Designing an antibody Fv against a phage gp6-like head-tail connector protein

Let's begin with a tryptophan. It sits on a helix lined with arginines and acidic residues, a broad nonpolar ring in highly charged surroundings. That helix belongs to our target, a phage gp6-like head-tail connector protein, and our binder is an antibody Fv.

Here is the target sequence, which may be one domain of the protein: MAYTEETVLGIVKARLNRLAFDTSLDDYLGKRIEAADAELARIGIKLIAGNVDDEVLLADYVVWRYQNRDKNTGMPEWLRRARRERWLKERVQNDT

And here is the starting design: VH: QVQLVQSGAEVKKPGASVKVSCKASGYTSTPGSMHWVRQAPGQGLEWMGEIFLKKGKINYNEKFNTRVTMTRDTSTSTVYMELSSLRSEDTAVYYCVLIEYDSYLKQYAYWGQGTTVTVSS VL: DIQLTQSPSFLSASVGDRVTITCSASTSSDNLEWYQQKPGKAPKLLIYTYNKLQSGVPSRFSGSGSGTEFTLTISSLQPEDFATYYCHQLIPTYSTFGQGTKLEIK

Every structure and every effect on binding that I describe is computed rather than measured. H: marks the binder's heavy chain, L: marks its light chain, and residues without a prefix belong to the target. Numbering runs sequentially along each chain, with no antibody scheme.

At the start, the light chain surrounds our tryptophan, Trp87, and reaches Ile43, Arg80 and Arg83. The heavy chain covers the stretch from Glu85 to Thr96.

1. Our first mutant is H:E50Y, in CDR-H2, where the glutamate forms a salt bridge with Arg91. Here the replacement lowers predicted binding, so we keep the starting design. The mutant cannot be placed reliably on the target, which leaves no new contacts to inspect. The likely trouble is that a bulky, neutral ring cannot offer the arginine a negative charge.

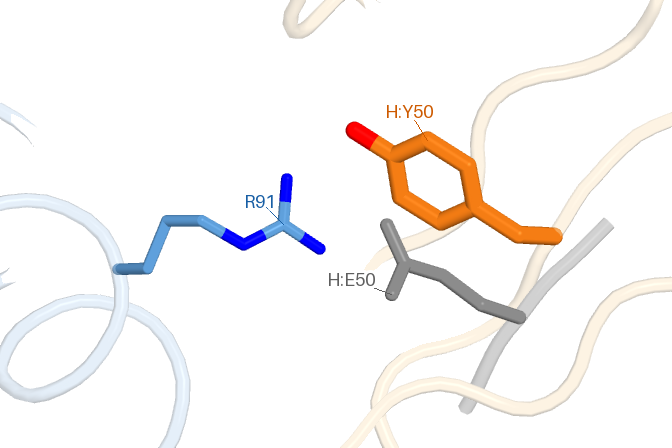
H:E50Y is shown beside Arg91, with the old side chain in gray, the new one in orange and the target in blue. Here and below, any dashes link polar atoms that lie close in one sampled model; the text follows the consensus of the predictions, so the two can differ.

2. H:G32N adds a side chain in CDR-H1, where the glycine just grazes Asp95. The model suggests that this leaves affinity where it was, and the glycine stays. The asparagine brushes Arg91, Val92 and Asp95, while L:Pro92 gains contact with Arg91. These additions are presumably too light to matter.

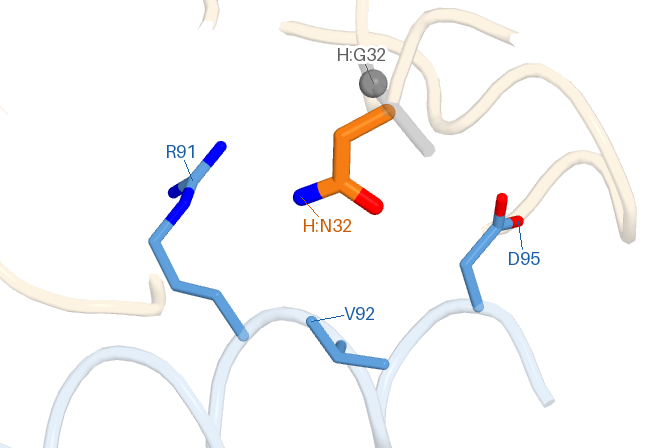
H:G32N is shown with Arg91, Val92 and Asp95.

3. In CDR-L1, L:S28K replaces a serine that hydrogen-bonds to Glu39 and Arg83, with a backbone hydrogen bond to Arg83 as well. With lysine, modelled binding comes out weaker than for the best design so far, so we keep serine. No trustworthy bound structure emerges. My inference is that a long, positive side chain fits poorly in a small polar site beside an arginine.

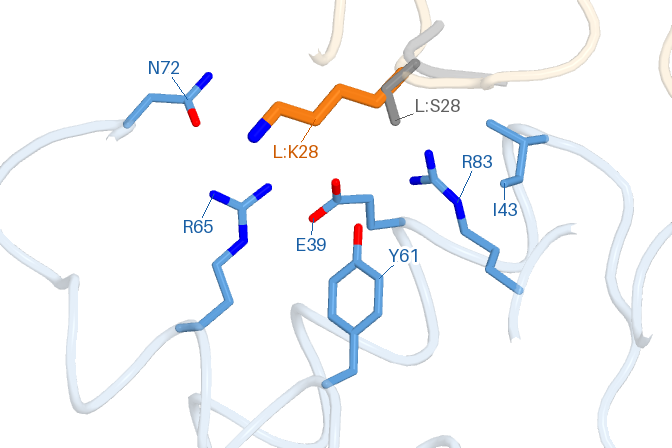
L:S28K is shown among Glu39, Ile43, Tyr61, Arg65, Asn72 and Arg83.

4. H:P31E puts an acid in CDR-H1, in place of a proline that only skims Asp95. According to the structural model, binding is essentially unaffected, and the replacement is set aside. The glutamate finds no steady partner. Elsewhere, H:Phe52 loses its packing with Asn94, and H:Lys57 its hydrogen bond there. L:Pro92 meets Arg91, and L:Thr49 gains a backbone hydrogen bond to Arg80, though the positive L:Lys52 also comes close to Arg80. These shifts may cancel out.

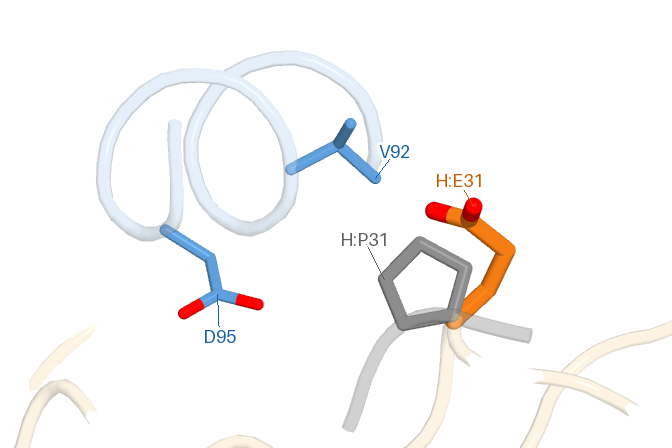
H:P31E is shown with Val92 and Asp95.

5. H:K57Q changes a CDR-H2 lysine that lies against Asn94 and hydrogen-bonds to it. The predicted effect on binding, judged against the best design so far, is neutral, so lysine remains. Glutamine keeps the packing without the hydrogen bond. Meanwhile, H:Gly32 gains a backbone hydrogen bond to Asp95, and H:Tyr101 reaches Trp87. The lost bond seems either minor or easily offset.

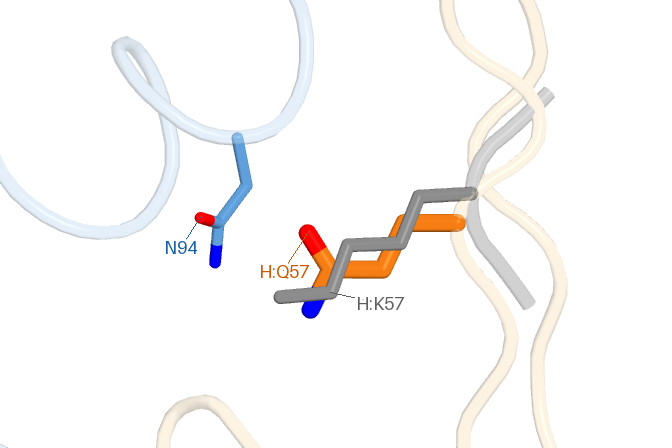
H:K57Q is shown next to Asn94.

6. In the same loop, H:F52S removes a ring that rests against Arg91, Asn94 and Asp95. Here the replacement lowers computed binding, and we leave it behind. The mutant's position on the target is uncertain, but serine is probably far too small to cover the same surface.

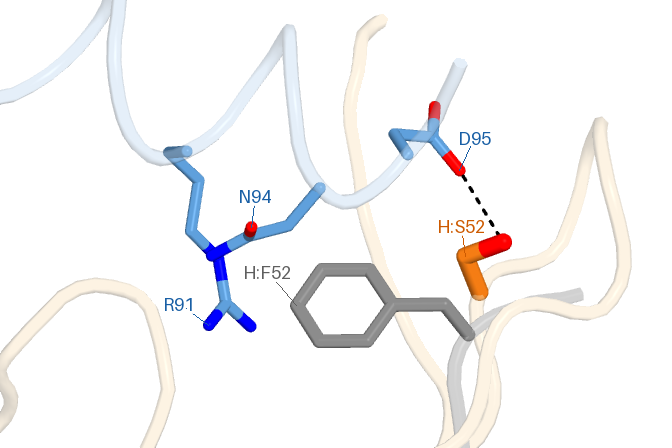
H:F52S is shown with Arg91, Asn94 and Asp95.

7. L:L90V shortens a CDR-L3 leucine that touches Trp87. The model suggests that affinity stays about where it was, so we still hold the starting design. Valine reaches the tryptophan too. Nearby, L:Pro92 gives up Trp87 for Arg42 and Ile43, while L:Ile91 loses Ile43. The loop appears to trade contacts without a net gain.

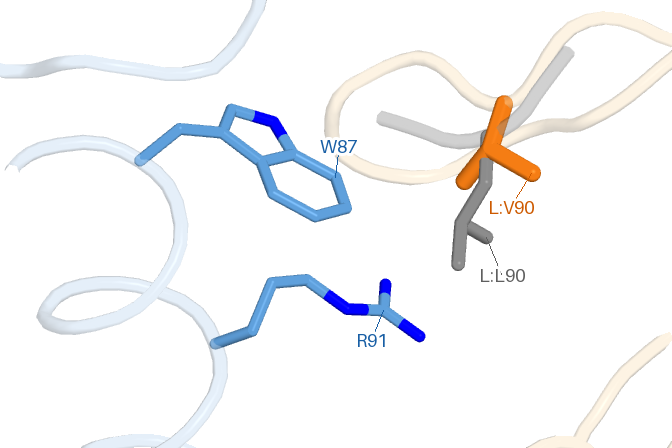
L:L90V is shown with Trp87 and Arg91.

8. Further along CDR-L3, L:P92I replaces a proline nestled against Gly44, Trp87 and Glu90. With isoleucine, predicted binding comes out stronger, and this mutant becomes the best design so far. The new residue keeps those contacts and adds a backbone hydrogen bond to Arg91. Elsewhere, the framework residue L:Gly65 gains a backbone hydrogen bond to Arg80, and L:Ser28 loses its bond to Glu39. Removing proline's ring may free the backbone to adjust, while isoleucine preserves the nonpolar surface.

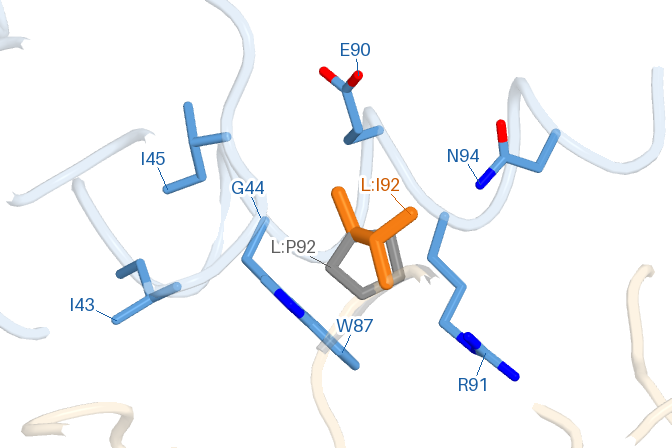
L:P92I is shown among Ile43, Gly44, Ile45, Trp87, Glu90, Arg91 and Asn94.

9. With L:P92I now in place, H:S33N changes a CDR-H1 serine that hydrogen-bonds to Arg91. According to the structural model, this leaves binding about the same, and serine stays. Asparagine makes only glancing contact with the arginine, while the backbones of L:Ile92 and Ile43 form a hydrogen bond. That may compensate, or the serine's bond may be worth little.

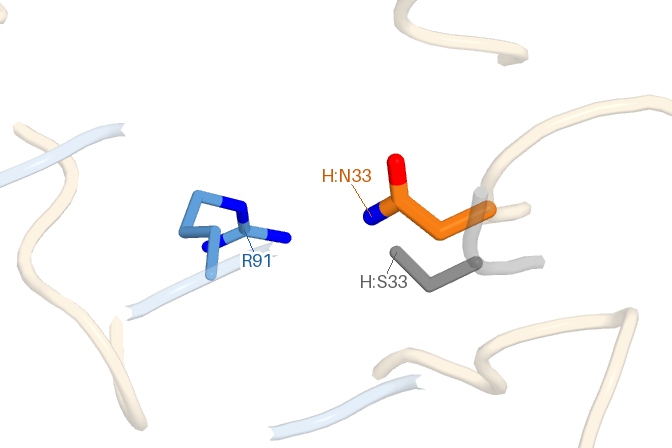
H:S33N is shown beside Arg91.

10. H:K54R exchanges positive residues in CDR-H2, where the lysine contacts Asp95 through packing and a backbone hydrogen bond. The computed effect on binding is neutral, and we keep lysine. Arginine preserves both interactions, and L:Ile92 picks up packing with Arg91. Either long, positive side chain seems able to do this job.

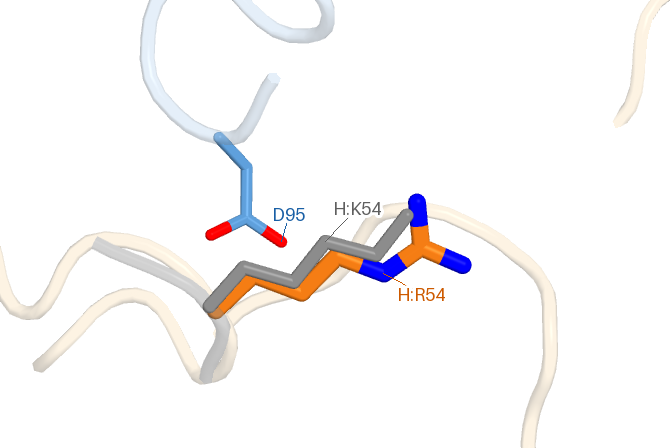
H:K54R is shown next to Asp95.

11. H:S33L takes us back to the serine that bonds to Arg91, this time with a nonpolar replacement. Here leucine keeps predicted binding steady and is not carried forward. It scarcely reaches Arg91, H:Phe52 loses its packing on that arginine, and L:Tyr50 loses a hydrogen bond to Arg80. The contacts do not explain why these losses cost so little. Still, both replacements here suggest that the serine's bond is dispensable.

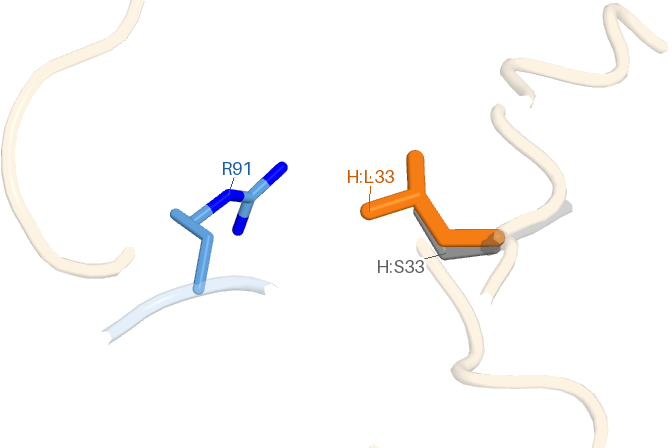
H:S33L is shown beside Arg91.

12. In CDR-L3, L:I91P replaces an isoleucine that leans on Ile43. The model suggests that affinity is left where it was, so isoleucine remains. Proline exchanges that contact for a backbone hydrogen bond to Trp87, while L:Leu90 loses touch with the tryptophan. It looks like a roughly even trade.

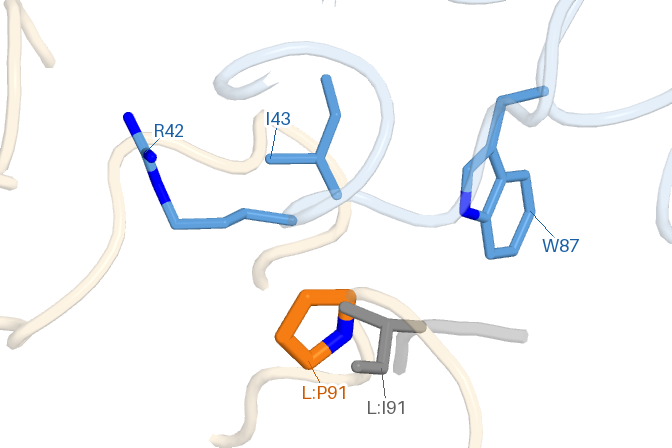
L:I91P is shown with Arg42, Ile43 and Trp87.

13. H:F52M puts a flexible, nonpolar side chain where phenylalanine covers Arg91, Asn94 and Asp95. With methionine, modelled binding comes out weaker than for the best design so far, and the ring stays. There is no dependable bound arrangement to examine. Taken with the serine result, this suggests that the site needs a broad, flat ring, and that nonpolar character alone is insufficient.

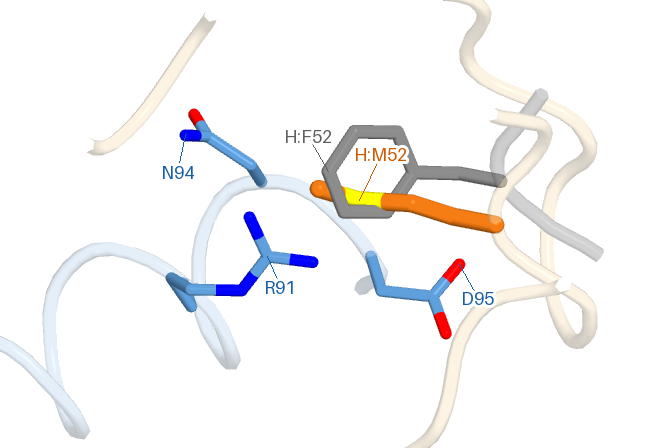
H:F52M is shown with Arg91, Asn94 and Asp95.

14. H:F52Y adds a hydroxyl to that same ring lying across Arg91, Asn94 and Asp95. According to the structural model, the replacement increases binding, and we carry it forward with L:P92I. Tyrosine retains the packing and adds hydrogen bonds to Arg91 and Asn94. Elsewhere, L:Ile92 bonds to Ile43, backbone to backbone, and L:Tyr50 loses its hydrogen bond to Arg80. The likely advantage is that tyrosine keeps the shape that serine and methionine lack, while giving its polar neighbours a partner.

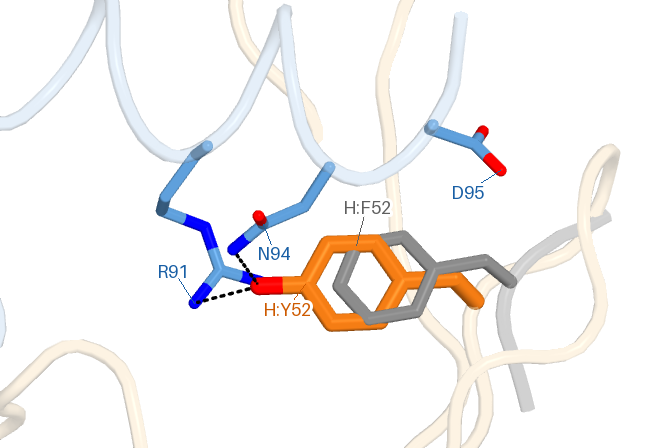
H:F52Y is shown with Arg91, Asn94 and Asp95.

15. In CDR-L1, L:N31M replaces an asparagine that hydrogen-bonds to Arg84 and touches Trp87. The predicted effect on binding, judged against the best design so far, is a large improvement, and we keep it. Methionine gives up the hydrogen bond and lies against both residues. Arg84 now forms a salt bridge with L:Asp30 and packs with both that aspartate and H:Leu105, while L:Leu90 loses contact with Trp87. Methionine probably suits the tryptophan ring and the arginine's hydrocarbon stem, leaving the charged tip free to pair with the aspartate.

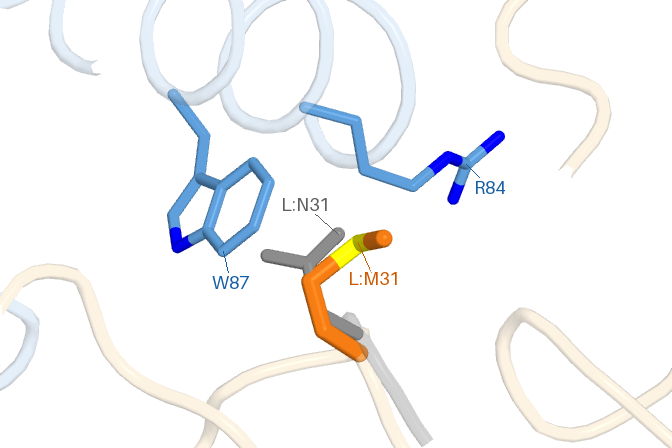
L:N31M is shown with Arg84 and Trp87.

The best design overall therefore combines L:P92I, H:F52Y and L:N31M. It is predicted to bind far better than the starting design, and its interface is modelled with confidence.

Here is its sequence: VH: QVQLVQSGAEVKKPGASVKVSCKASGYTSTPGSMHWVRQAPGQGLEWMGEIYLKKGKINYNEKFNTRVTMTRDTSTSTVYMELSSLRSEDTAVYYCVLIEYDSYLKQYAYWGQGTTVTVSS VL: DIQLTQSPSFLSASVGDRVTITCSASTSSDMLEWYQQKPGKAPKLLIYTYNKLQSGVPSRFSGSGSGTEFTLTISSLQPEDFATYYCHQLIITYSTFGQGTKLEIK

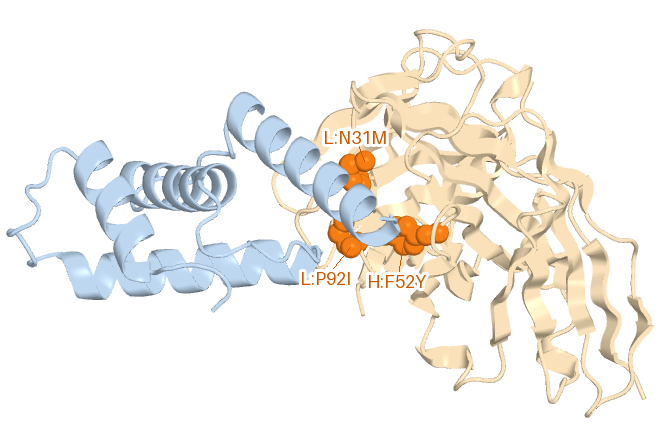
The whole final complex is shown with the target in pale blue, the binder in pale orange, and the side chains from L:P92I, H:F52Y and L:N31M as orange spheres.

So what does this target want from a binder? Around Trp87, the predictions favor nonpolar side chains: L:Met31, which also lies along Arg84, and L:Ile92, whose backbone can hydrogen-bond to the target. Across Arg91, Asn94 and Asp95, they favor an aromatic ring with a polar tip, as in H:Tyr52. The modelled interface also gives the arginines acidic partners, with H:Glu50 facing Arg91 and L:Asp30 facing Arg80, Arg83 and Arg84, although no mutant tests that aspartate directly. Beside Glu39 and Arg83, the small, polar L:Ser28 is preferred to lysine.

The replacements tried at H:Pro31, H:Gly32, H:Ser33, H:Lys54, H:Lys57, L:Leu90 and L:Ile91 make little predicted difference, even when a hydrogen bond is lost. What the predictions advise against is trading H:Glu50 for a bulky neutral residue, putting a long positive side chain in place of L:Ser28, or giving up the ring at H:Tyr52.